Interviewer: A loop lysine, touched by four binder side chains, stands out at this site on a bacterial YdhG-like domain-containing protein.

The target is: MNDTALQQVEDFINDIQSVNPEHAEIIKLVRDLFAEENEEIFQGIKYGGLAFFQNGALIGGIFPYKKHLSIEFSNGADFSDPSSDLEGKGKKRRHLKIFTAEDIDAKNALYFVKQAVDKRSDT

The starting minibinder is: GPENDDDVPQYVLRLPNGEHVMVPREYVDNIEPAQVVELSSGERVLVWRDADGQPRARLATEEEAAQ

Co-folded model of the target and the binder:
């Protein structure tokens, strides 16, 4: 991750902090979920939100809405979802609506992040 | 659209005065060099992309808002 991308991510989080401090905290928690699964994942600001890329492809991200954040998964339609937590009607893309930090766990965000990120073995 | 922005993704853009506005993604993604957008608040903002492709905003002037 280069210094320009890191600065853009920090600037984005600071802008969100100014509008909604809890949303800024949610964004940081979700960023940590993706990064913990694969520390080499690329992150950057795209489409007005924090986007994650693996092998040059967008795998997901977290994007602002007026009253919530959306955690999005590019291939979420292929995920196991026994509790039917994922929303969306597109061919592949699914999302979770996050209004408070409690929603991260309540809607099983980590469970889906683990499916979105290709984990390296202990390499 | 006229009234239901709650399920529309937004860009959070910083104004020169340090305040922020939320601008629906569809207006930002479809920007020509510059565009006046009326927000659901009734505020009118000028939105453009800078030389690095980053979206920017400021309050529209009275002349721009009258267009």
């Amino acid at each position: 991750m280069n210094d320009t991308a890191l600065q853009q991510v920090e600037d984005f989080i600071n802008d969100i902090q100014s509008v909604n401090p809890e949303h800024a905290e949610i964004i940081k928690l979700v960023r940590d979920l993706f990064a913990e699964e694969n520390e080499e994942i690329f992150q950057g600001i795209k489409y007005g939100g924090l986007a994650f890329f693996q092998n040059g492809a967008l795998i997901g991200g977290i994007f602002p809405y007026k009253k919530h954040l959306s955690i999005e998964f590019s291939n979420g339609a292929d995920f196991s979802d026994p509790s039917s937590d994922l929303e969306g009607k597109g061919k592949k893309r699914r999302h979770l609506k996050i209004f408070t930090a409690e929603d991260i766990d309540a809607k099983n965000a980590l469970y889906f992040v683990k499916q979105a990120v290709d984990k390296r073995s202990d390499t | 659209g006229p009234e239901n922005d709650d399920d529309v993704p937004q860009y959070v853009l910083r104004l020169p005065n340090g305040e922020h506005v939320m601008v629906p993604r569809e207006y930002v993604d479809n920007i020509e060099p510059a565009q006046v957008v009326e927000l659901s608040s009734g505020e009118r903002v000028l939105v453009w992309r800078d030389a690095d492709g980053q979206p920017r905003a400021r309050l529209a002037t009275e002349e721009e808002a009258a267009q």

How do they meet?

Designer: That lysine is the target's K66. An acidic binder loop faces it and two other lysines, while a binder strand runs past the target's P64. All structures and outcomes here come from prediction, and real binding may differ. Each mutant carries swaps in the binder and is compared with the reference, the best design so far.

Interviewer: What does D5→E + V8→H + P9→E do? D5 forms a salt bridge with the target's K66, P9 rests against its Y65, and V8 grazes that ring.

Designer: Predicted affinity decreases sharply, and no reliable pose emerges. Losing proline may loosen the loop, though any of the swaps could contribute.

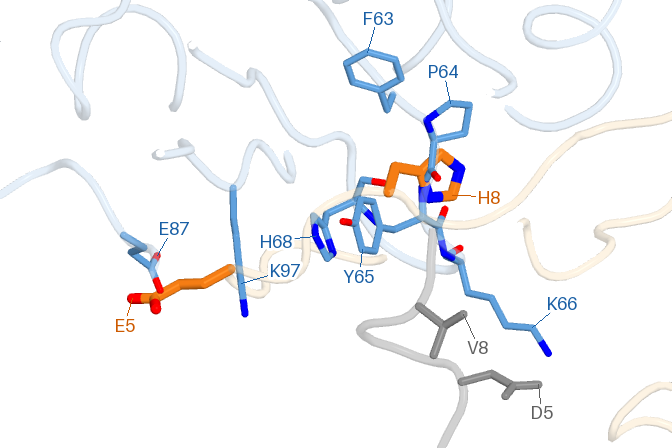
D5→E + V8→H overlaid on the reference pose near target Y65 and K66, with old side chains gray, new ones orange and target residues blue. These views use one predicted model apiece and draw its polar contacts as dashes; the description keeps to bonds found in a majority of the models.

Interviewer: And D6→E + Q10→M + R25→L? D6 pairs with the target's K67, Q10 lies against its Y65 and K66, and R25 packs against its Y47 and hydrogen-bonds to that backbone.

Designer: Computed binding goes far down, leaving the placement uncertain. Leucine cannot make arginine's side-chain hydrogen bond, which is one plausible cost.

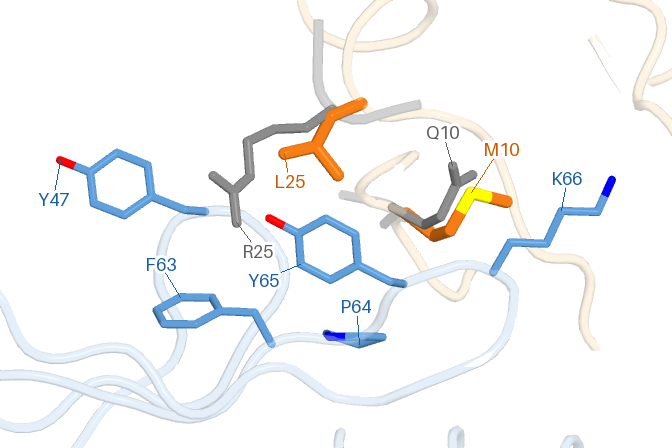
Q10→M + R25→L near target Y47, P64, Y65 and K66.

Interviewer: In D7→S + S40→M, D7 starts with a salt bridge to the target's K97, and S40 with a hydrogen bond to its K66.

Designer: Predicted affinity decreases. S7 only brushes the target's Y65, and M40 its K66. Binder D6 trades its salt bridge for hydrogen bonds to the target's H68 and nearby backbone, apparently too little compensation.

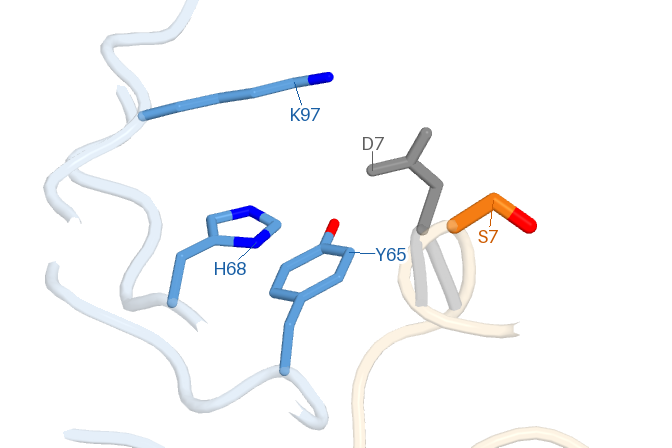
D7→S near target Y65, H68 and K97.

Interviewer: What about D5→N + D7→A, at the partners of the target's K66 and K97?

Designer: Down goes computed binding. N5 has no lasting contact, and A7 just skims the target's Y65. Removing two negative charges probably weakens the attraction to this lysine-rich surface.

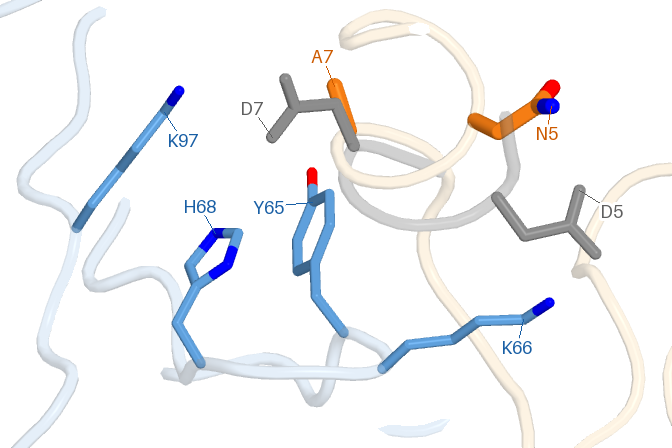
D5→N + D7→A near target Y65, K66 and K97.

Interviewer: Take D6→L + Y11→N. D6 pairs with the target's K67, while Y11 lies against its Y47 and G48 and hydrogen-bonds to the G48 backbone.

Designer: There is a large decrease in predicted affinity, with no trustworthy pose. A charge and an aromatic ring disappear together, and either could matter.

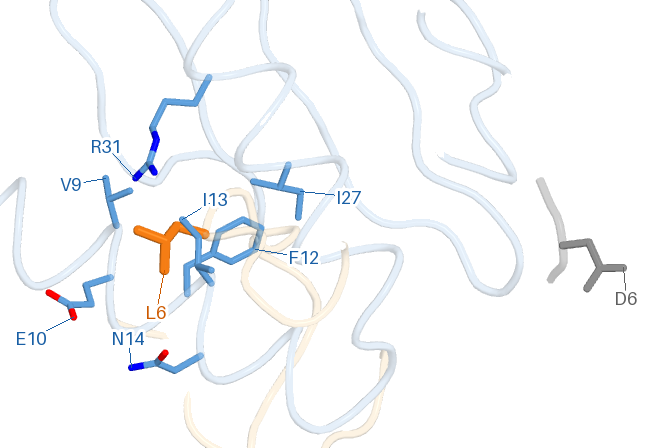
D6→L overlaid on the reference pose, with target F12, I13 and I27 among the residues drawn.

Interviewer: How does D5→N + R14→Q fare? D5 bridges to the target's K66, and R14 hardly reaches its D15.

Designer: Computed binding goes down. Both new residues touch those partners only lightly. Binder H20 gains contact with the target's S18, but Y11 loses its hydrogen bond. Neutralizing D5 is again a suspect.

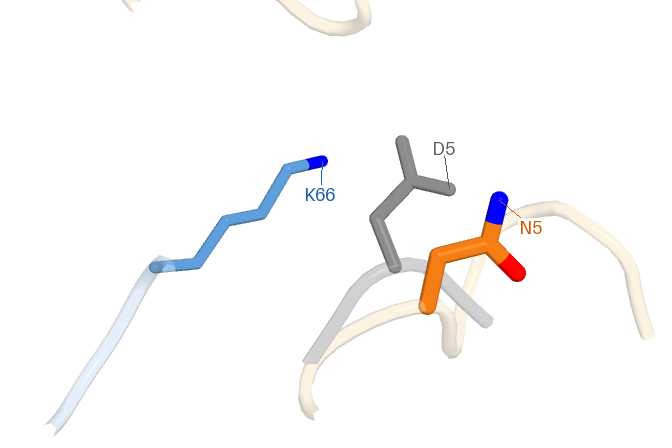
D5→N beside target K66.

Interviewer: Consider D6→F + Y11→W + R14→H, at residues facing the target's K67, Y47 and G48, and, faintly, D15.

Designer: Predicted affinity decreases steeply, and the pose is unresolved. Phenylalanine cannot form a salt bridge, and tryptophan may fit poorly where tyrosine sits.

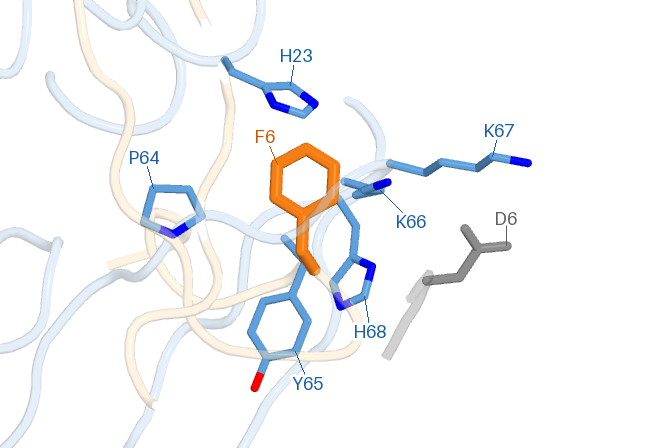
D6→F overlaid on the reference pose near target K66, K67 and H68.

Interviewer: What happens with D29→E + E43→L + L59→R? None of these holds a steady contact with the target.

Designer: Predicted affinity increases, and this mutant becomes the reference. The longer E29 just reaches the target's Y47, while L43 and R59 still make no regular contact. So faint a touch hardly explains the gain, and the credit stays with the trio.

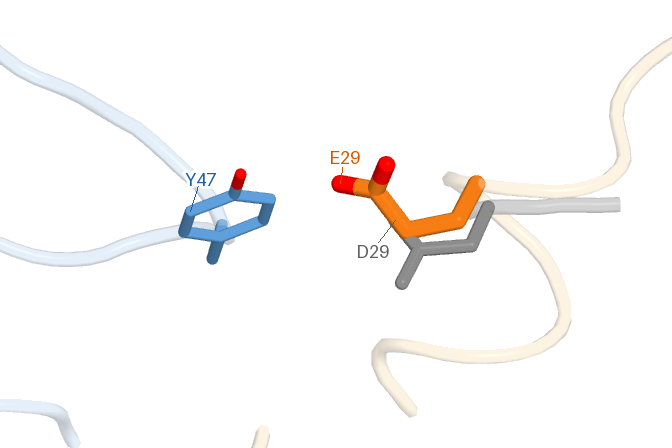
D29→E near target Y47.

Interviewer: And D6→E + D7→N + Q54→N? The aspartates pair with the target's K67 and K97, and Q54 grazes its Q8.

Designer: Computed binding is about unchanged, so the reference stays. E6 keeps the salt bridge, N7 hydrogen-bonds to the target's K97, and N54 still grazes its Q8. Preserving a polar partner for each lysine seems sufficient here.

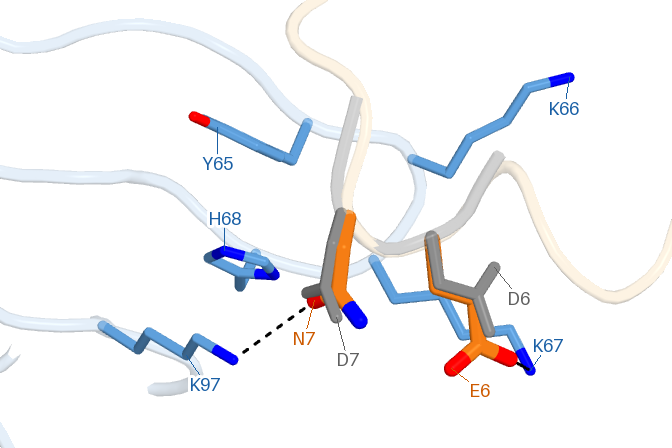
D6→E + D7→N near target K67, H68 and K97.

Interviewer: With Y11→Q + M22→N + R25→H, we start from Y11 and R25 against the target's Y47, and M22 against its K66.

Designer: Computed binding goes down a long way, with no dependable placement. Smaller polar side chains probably cannot replace the packing of all three.

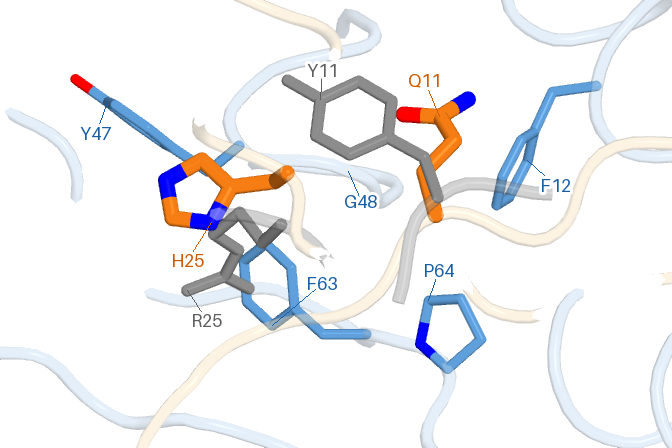
Y11→Q + R25→H near target Y47 and G48.

Interviewer: What of Y11→L + M22→W, where the tyrosine meets the target's Y47 and G48 and the methionine its K66?

Designer: The decrease in predicted affinity is large. L11 keeps the G48 contact but loses Y47 and the hydrogen bond. W22 covers the target's Y65 and K66, while binder V12 leaves its P64 and gains D15 and V19. The strand may be sitting differently, and the added contacts do not appear to compensate.

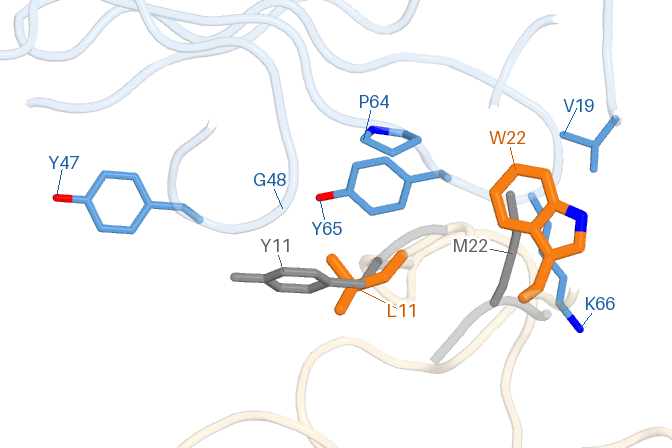
Y11→L + M22→W near target Y47, G48, Y65 and K66.

Interviewer: Take R14→V + H20→V + S40→M. R14 brushes the target's D15, H20 hydrogen-bonds to it and packs against D15 and V19, and S40 bonds to its K66.

Designer: Predicted affinity decreases. Binder V14 and V12 now lean on the target's D15, V20 keeps only V19, and M40 skims K66. Nonpolar contact is probably a poor substitute for hydrogen bonds to charged groups.

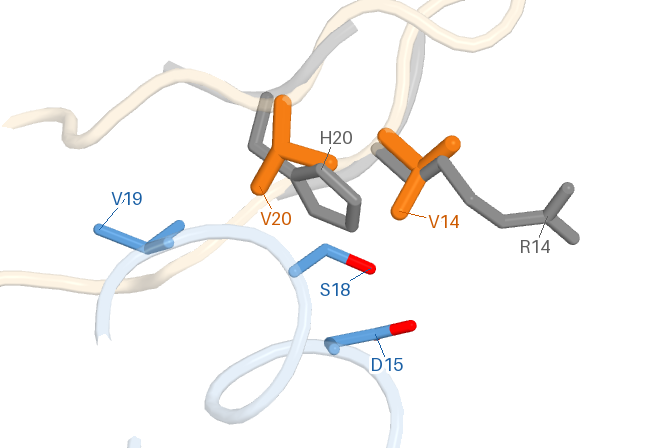
R14→V + H20→V near target D15, S18 and V19.

Interviewer: How about D5→L + R14→E + E29→D? D5 pairs with the target's K66, while R14 and E29 lightly touch its D15 and Y47.

Designer: Computed binding goes down heavily. The salt bridge is gone, D29 falls short of the target's Y47, and E14 puts negative charge beside its D15. Repulsion likely compounds the lost attraction.

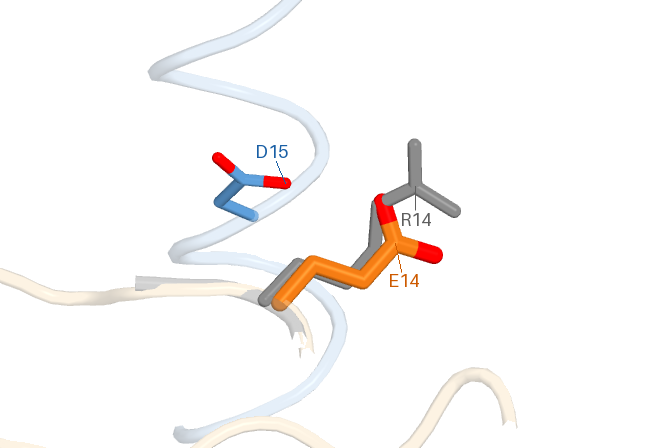
R14→E beside target D15.

Interviewer: And V8→S + Y27→E? V8 grazes the target's Y65, and Y27 has no steady contact.

Designer: Predicted affinity decreases. S8 faintly touches the target's P64, Y65 and K66, and E27 makes no lasting contact. The interface offers no clear explanation.

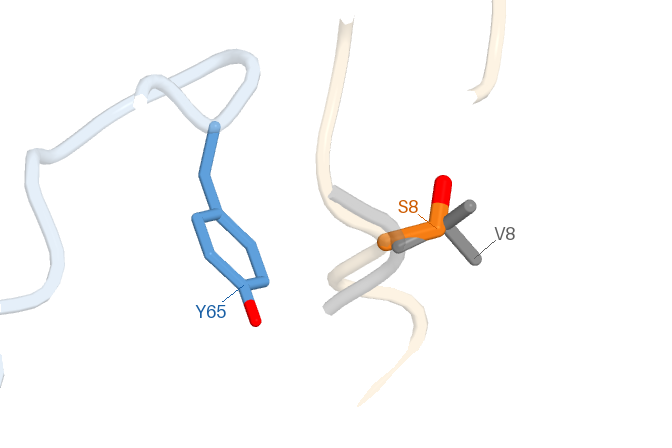
V8→S near target Y65.

Interviewer: What about N17→D + P33→D, at two loop positions without steady target contact?

Designer: Computed binding goes up, making this the reference. Neither aspartate settles against the target, so direct contacts do not explain it. Extra negative charge might suit the site's lysines from a distance.

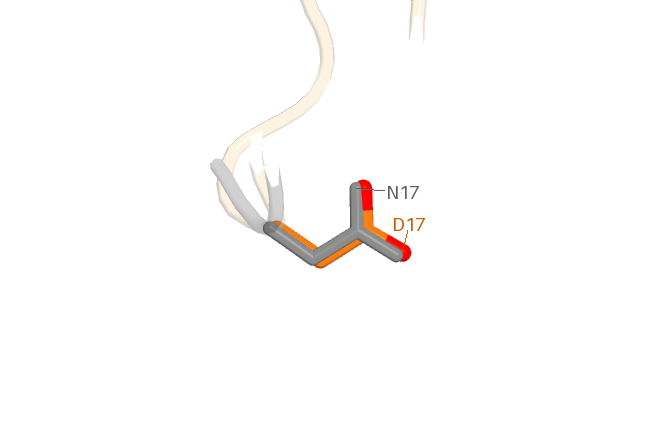
N17→D, with no target residue close enough to draw.

Interviewer: Consider D7→G + H20→R + E29→Q. D7 pairs with the target's K97, H20 meets its D15 and V19, and E29 now packs against its Y47.

Designer: Predicted affinity decreases greatly. R20 forms a salt bridge with the target's D15 and touches S18, but leaves V19. G7 loses the lysine, Q29 only brushes the target's Y47, and binder V12 slips off its P64. These losses seem to outweigh the new bridge.

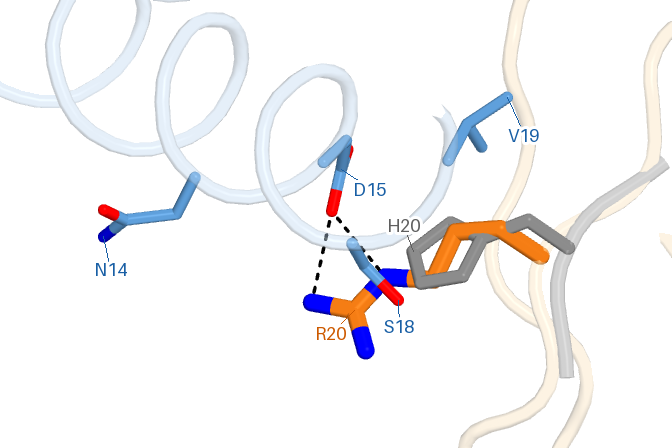
H20→R near target D15, S18 and V19.

Interviewer: Which design comes out best?

Designer: The one carrying D29→E + E43→L + L59→R and N17→D + P33→D. Its predicted affinity is far above the start's, and its modelled interface is confident.

Its sequence is: GPENDDDVPQYVLRLPDGEHVMVPREYVENIEDAQVVELSSGLRVLVWRDADGQPRARRATEEEAAQ

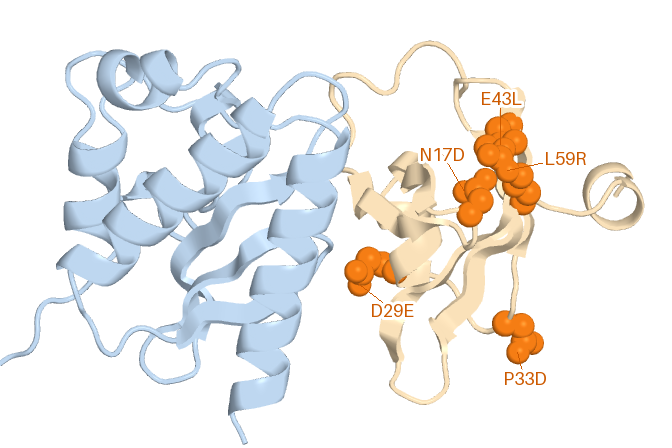
The final complex, with the target pale blue, the binder pale orange and side chains that differ from the start as orange spheres.

Interviewer: What does this target want from a binder?

Designer: The predictions favor acids at binder positions 5 and 6 for the target's K66 and K67, an acid or asparagine at 7 for its K97, and serine at 40 to hydrogen-bond with K66. They favor keeping binder P9, Q10 and M22 around the target's Y65 and K66, with Q10 bonded backbone to backbone with its P64 and V12 against its I16 and P64. Binder Y11, R25 and E29 gather at the target's Y47, and H20 offers both a hydrogen bond to its D15 and packing against its V19.

They disfavor replacing Y11, leaving the lysines without polar partners, and placing an acid beside the target's D15. Both gains come from positions outside the original contacts, and because swaps come in groups, each preference remains an inference.